Substitutions in a nanobody against a bacterial THUMP domain protein

The target was a bacterial THUMP domain-containing protein.

Target sequence: MQTRFELIATAAAGLEAVVGRELRDLGYDCQVENGRVRFEGTVEDVVRTNLWLRAADRIKIVVGTFPASTFEDLFQGVYALNWEDYLPLGARFPVAKAKCVRSKLHNEPSTQAITKKAIVKKLQNYYS

Starting nanobody, numbered sequentially along the chain: EVQLVESGGGLVQAGGSLRLSCVASGINHAHQAHAWYRQPPGNERDWVATILWMLEEYADSVKGRFTVSRDNAKNTLYLQMNSLEPEDTATYYCWDAAYQIWGQGTLVTVSS

All structures and binding outcomes here came from computation, and none was measured.

The first design carried A97Y in the nanobody's CDR3, where Ala97 packed against target Asn50. It was predicted to bind worse, so the starting sequence remained the baseline. Tyr97 hydrogen-bonded to target Gln2 and touched Val43, Glu44 and Val47, but the pose shifted, and binder Ala35 and Tyr37 lost their hold on Val47. The ring probably could not fit the original arrangement.

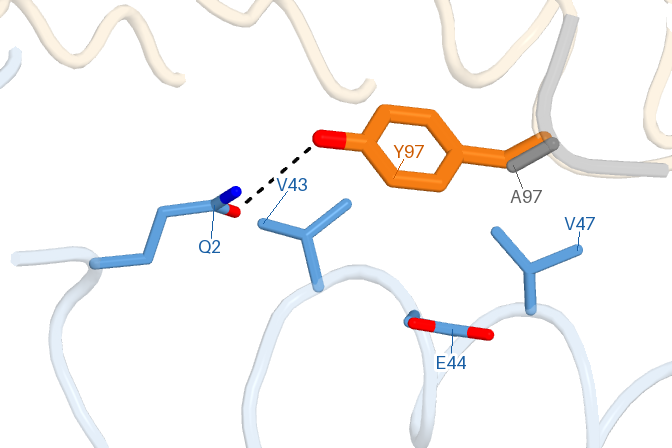
A97Y with the old binder overlaid on the new pose, showing the old side chain in gray, the new in orange, and target Gln2, Val43, Glu44 and Val47 in blue. The close-ups each come from a single predicted structure, whose polar contacts are dashed; the discussion ignores those that don't recur across predictions.

L55V shortened a CDR2 leucine that lay against target Phe5, Val43 and Tyr86. The modelled interface deteriorated. Valine kept Val43 and Tyr86 but no longer reached Phe5, suggesting that this hydrophobic patch needed leucine's length.

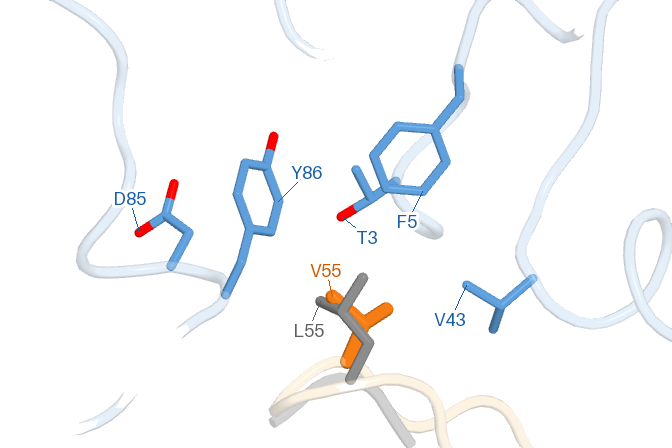
L55V beside target Phe5, Val43 and Tyr86.

In CDR1, A35W replaced an alanine resting on Val47 of a target helix. The predicted effect was strongly negative. No reliable complex emerged, perhaps because a space suited to a methyl group could not take an indole.

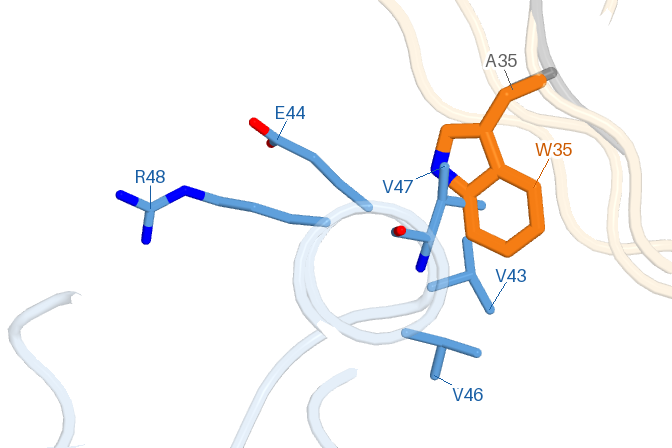
A35W overlaid on the baseline pose, near target Val43, Glu44 and Val47.

M54Y changed a CDR2 methionine that packed on target Tyr86, Leu87 and Pro88 and made a backbone-to-backbone hydrogen bond with Tyr86. This design was predicted to bind much worse, and its placement was uncertain. A rigid ring may have been unable to follow the surface as methionine did.

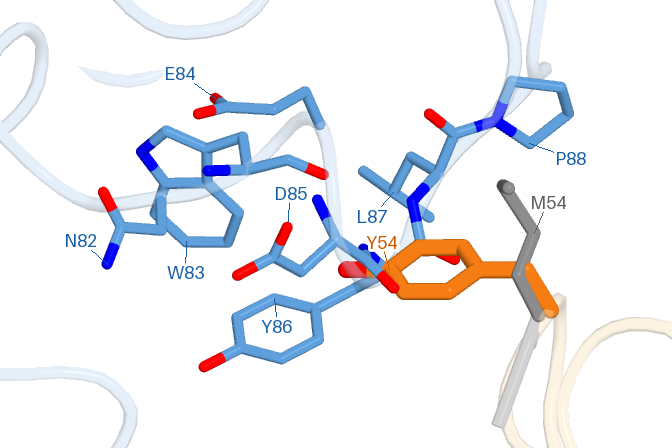
M54Y overlaid on the baseline pose, near target Tyr86, Leu87 and Pro88.

Next came T50V, at a CDR2 threonine touching target Val43 and Val47. The modelled interface deteriorated sharply, leaving no dependable pose. Valine is close to threonine in shape and would seem to suit these neighbours, so the contacts did not explain the result.

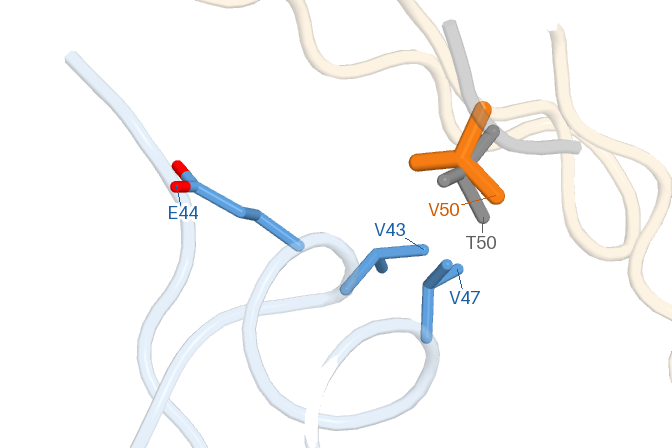
T50V with target Val43, Glu44 and Val47.

A35K put lysine in place of the alanine against target Val47. It was expected to hurt badly, and the nanobody could not be placed with confidence. As with tryptophan, size was a likely problem, here compounded by a charge against a nonpolar surface.

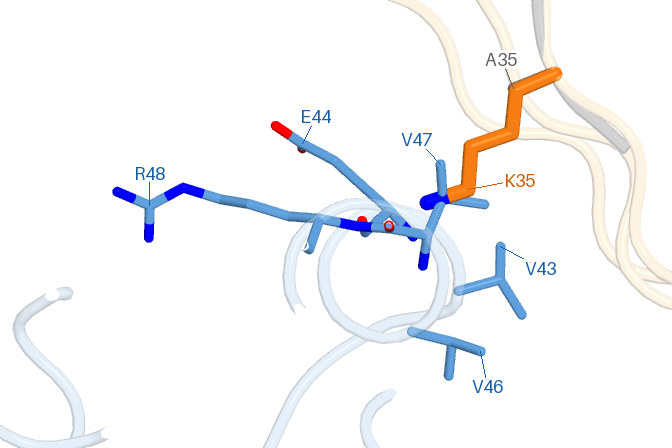
A35K overlaid on the baseline pose, near target Glu44, Val47 and Arg48.

H31R altered a CDR1 histidine that hydrogen-bonded to the backbone of target Arg92 and packed on Phe93. The predicted effect was large and negative, with no trustworthy pose. Arginine may have been too long for that bond, and it would have brought positive charge toward Arg92.

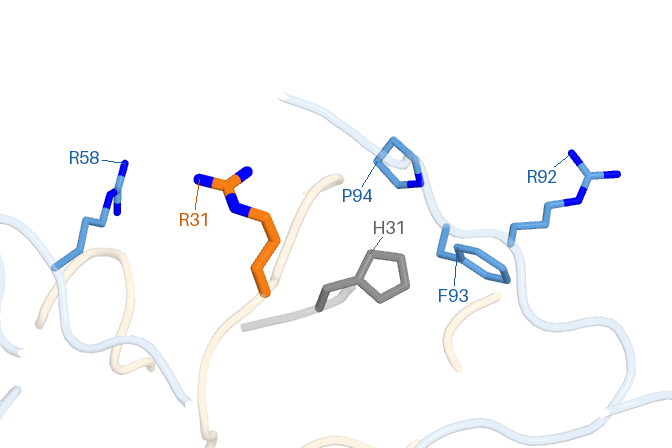
H31R with target Arg58, Arg92 and Phe93.

With M54D, aspartate replaced the methionine lying along target Tyr86, Leu87 and Pro88. Predicted binding was far worse, and no convincing complex formed. A short carboxylate would offer little nonpolar packing and sit near the acidic Glu84 and Asp85 of the target.

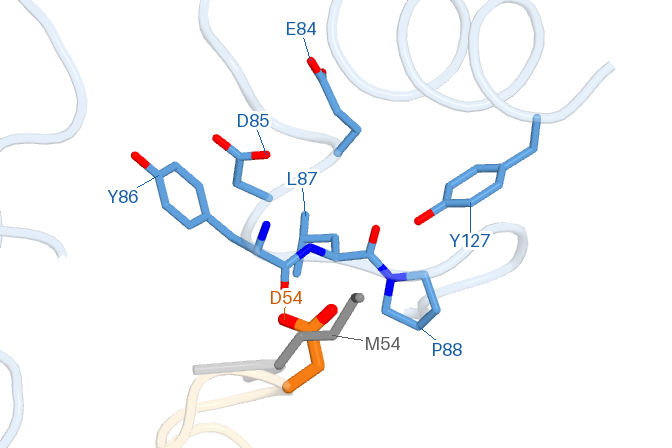
M54D overlaid on the baseline pose, near target Glu84 through Pro88.

T50K introduced lysine where threonine met target Val43 and Val47. This substitution was expected to hurt severely, and it gave no well-defined pose. Burying a long, charged side chain against valines was probably costly, although the valine design showed that size and charge were not the whole story.

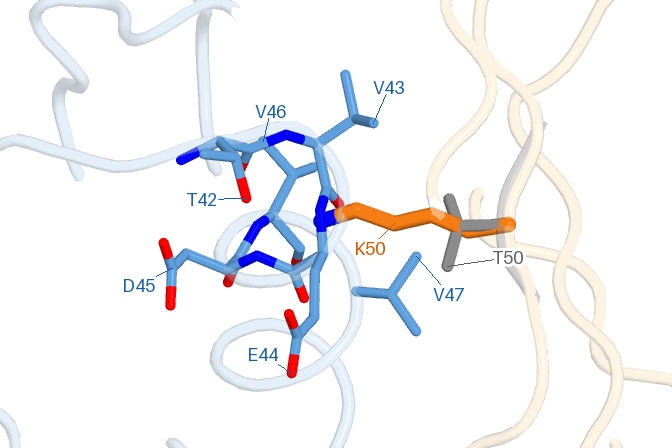
T50K overlaid on the baseline pose, near target Val43, Glu44 and Val47.

L52Q exchanged a CDR2 leucine touching target Val43 for glutamine. The modelled interface deteriorated greatly, and the binding position became unclear. A polar amide was plausibly a poor partner for valine, or leucine may have helped shape the loop.

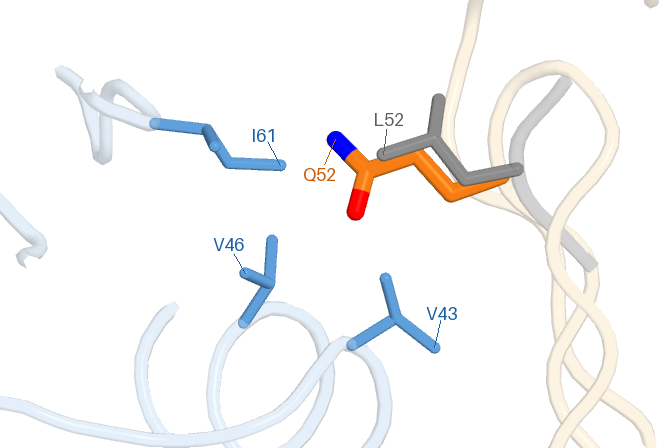
L52Q overlaid on the baseline pose, near target Val43, Val46 and Ile61.

W95F reduced the size of a CDR3 aromatic that packed on target Leu51. The design was predicted to bind better and became the baseline. Phe95 kept Leu51 and also reached Val47, as did binder Ala97. The smaller ring seemed to let CDR3 settle more closely on the hydrophobic face of the helix.

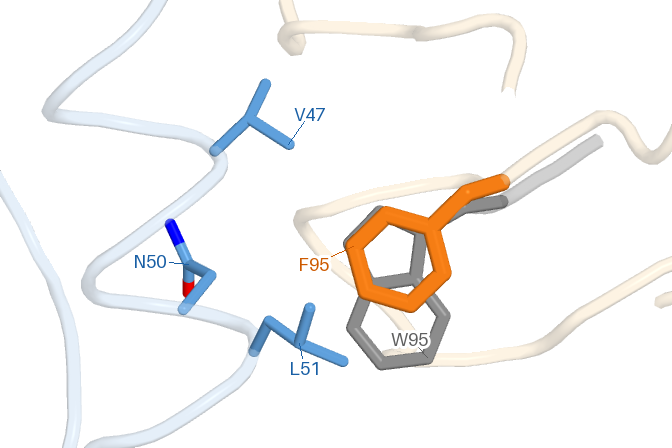
W95F with target Val47, Asn50 and Leu51.

On this background, H31V replaced the histidine that contacted the target's Arg92 backbone and Phe93. Its predicted effect was negative. Valine still packed on Phe93 but had no polar group for the hydrogen bond, which probably accounted for the decline.

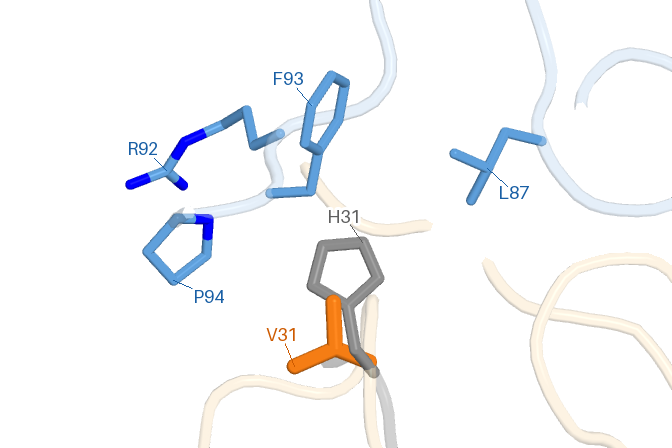
H31V with target Arg92, Phe93 and Pro94.

L55S placed serine where leucine spanned target Phe5, Val43 and Tyr86. Binding was predicted to be much worse, with no credible pose. Small and polar, serine would have given up more of the hydrophobic packing than valine had.

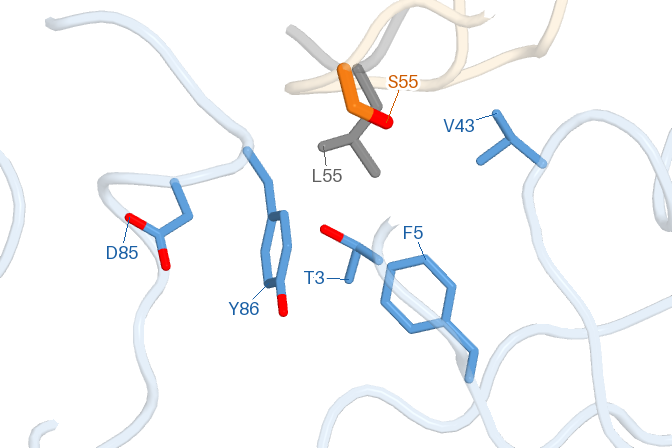
L55S overlaid on the baseline pose, near target Phe5, Val43 and Tyr86.

L55G removed the same side chain from target Phe5, Val43 and Tyr86 altogether. The modelled interface deteriorated heavily, and the complex could not be reliably positioned. Together, the substitutions here suggested that the patch needed to be filled by a sizeable nonpolar group.

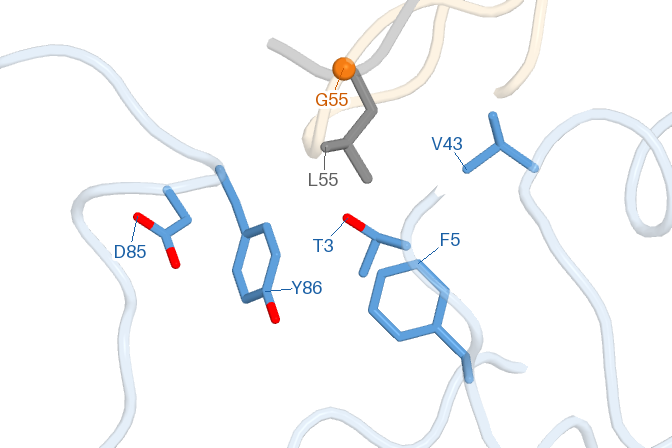
L55G overlaid on the baseline pose, near target Phe5, Val43 and Tyr86.

H31N put an amide in place of the imidazole that bonded to the target's Arg92 backbone and touched Phe93. The predicted effect was neutral, and the baseline kept histidine. Asn31 preserved the hydrogen bond while losing the packing, the reverse of valine. In this baseline, a compact hydrogen-bonding group apparently mattered more than contact with Phe93.

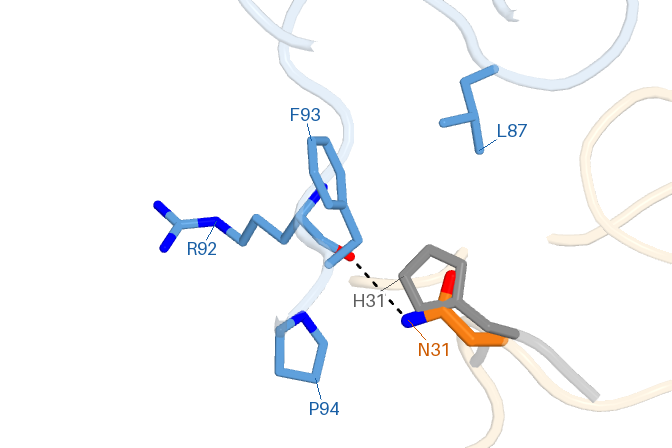
H31N with target Arg92, Phe93 and Pro94.

T50W enlarged the threonine that, in the current baseline, touched target Val43, Glu44 and Val47. The design was predicted to bind far worse. Trp50 met Val43 and Glu44 but not Val47. Binder Ala35 also lost Val47, and framework Tyr37 lost Val47 and Leu51, as though the indole had propped the nanobody away from the helix.

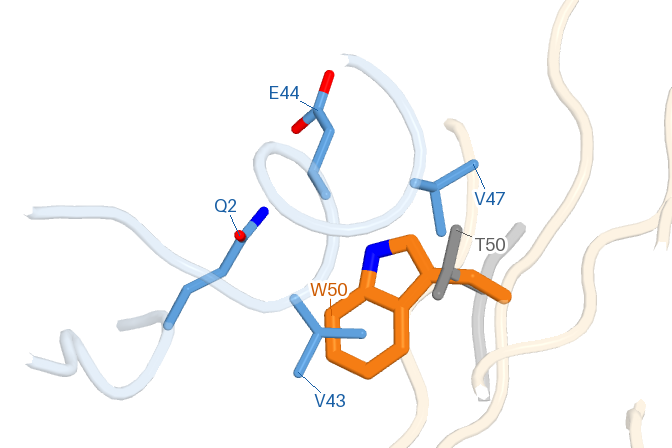
T50W with target Val43, Glu44 and Val47.

A97H changed the CDR3 alanine that now rested on target Val47 and Asn50. It was expected to hurt considerably and yielded no secure pose. As with tyrosine, a ring was probably too large for this close approach.

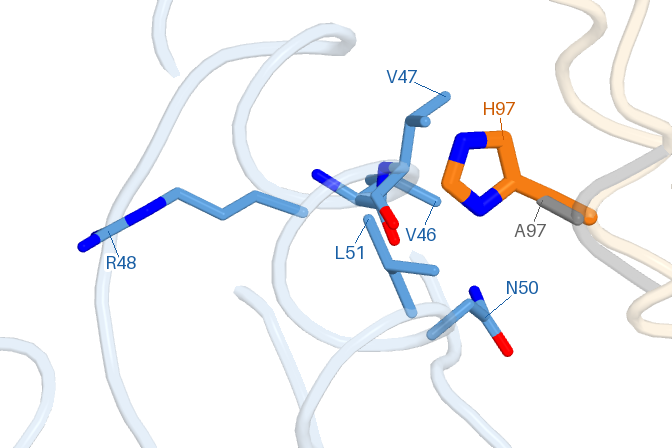
A97H overlaid on the baseline pose, near target Val47, Asn50 and Leu51.

E57G removed a CDR2 glutamate that packed on target Gln2, Thr42 and Val43 and hydrogen-bonded to Thr42 and the Glu44 backbone, with its charge close to that of Glu44. The modelled interface improved, and the substitution joined W95F in the baseline. Gly57 only grazed Gln2 and Val43. Binder His31 also lost its contacts with Arg92 and Phe93, and Leu52 left Val43. Relief of charge repulsion may have outweighed these losses, though added backbone freedom could also have contributed.

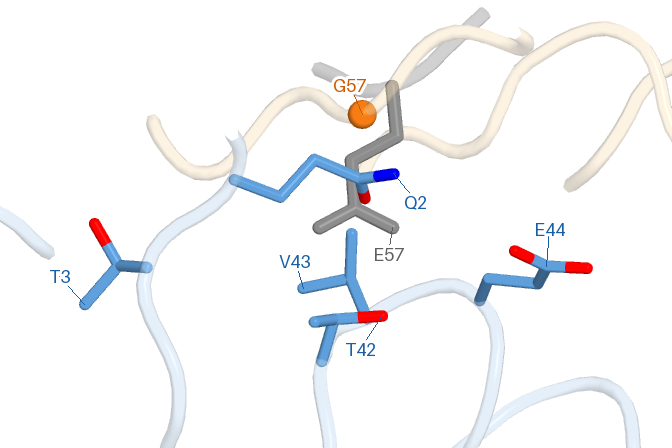
E57G with target Gln2, Thr42, Val43 and Glu44.

G57D added a short acid where glycine had made only faint contact with target Gln2 and Val43. It was predicted to bind worse, so glycine stayed. Asp57 packed against and hydrogen-bonded to Gln2, and binder His31 regained its bond to Arg92, but a negative charge again lay near Glu44. This supported repulsion as the drawback of both acids.

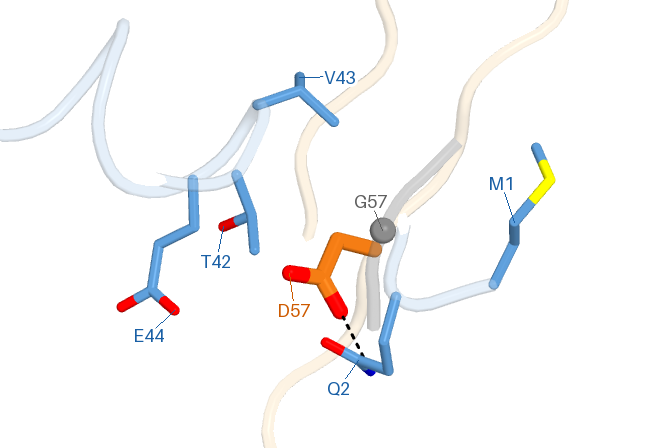
G57D with target Gln2, Val43 and Glu44.

The best design overall was E57G/W95F. It was predicted to bind far better than the starting nanobody, and its interface was modelled with confidence.

Final sequence: EVQLVESGGGLVQAGGSLRLSCVASGINHAHQAHAWYRQPPGNERDWVATILWMLEGYADSVKGRFTVSRDNAKNTLYLQMNSLEPEDTATYYCFDAAYQIWGQGTLVTVSS

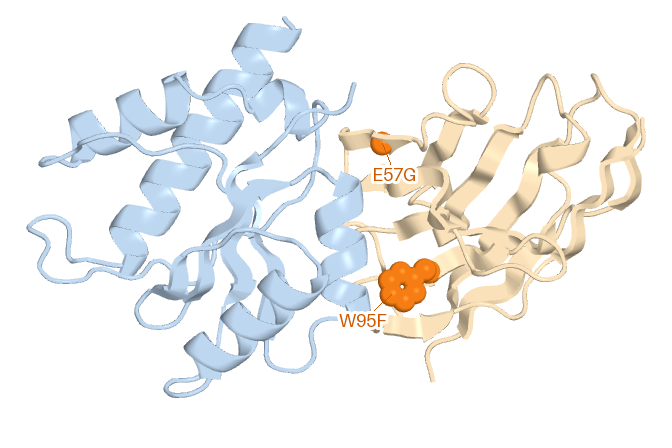
The final complex, with the target in pale blue, the binder in pale orange and the substituted positions as orange spheres.

The predictions favored close, largely nonpolar packing on the target helix bearing Val43, Val47 and Leu51. On the binder, this meant small alanines at 35 and 97, threonine at 50, and phenylalanine rather than tryptophan at 95. Framework Tyr37, Trp47 and Trp102 also lay against this helix, and Gln100 hydrogen-bonded to the backbone of target Asn50, though these positions were not varied.

In CDR2, the predictions favored Leu55 reaching across target Phe5, Val43 and Tyr86, and flexible Met54 along Tyr86, Leu87 and Pro88, with its backbone bonded to Tyr86. Leucine was preferred over glutamine at binder position 52, and glycine over either acid at 57. Histidine or asparagine suited position 31, although its bond to target Arg92 was absent from the final model.

The changes to avoid, by these predictions, were bulk at binder positions 35, 50 and 97, even the conservative valine at 50, a ring or an acid at 54, a shorter side chain at 55, arginine or valine at 31, and negative charge at 57 beside target Glu44.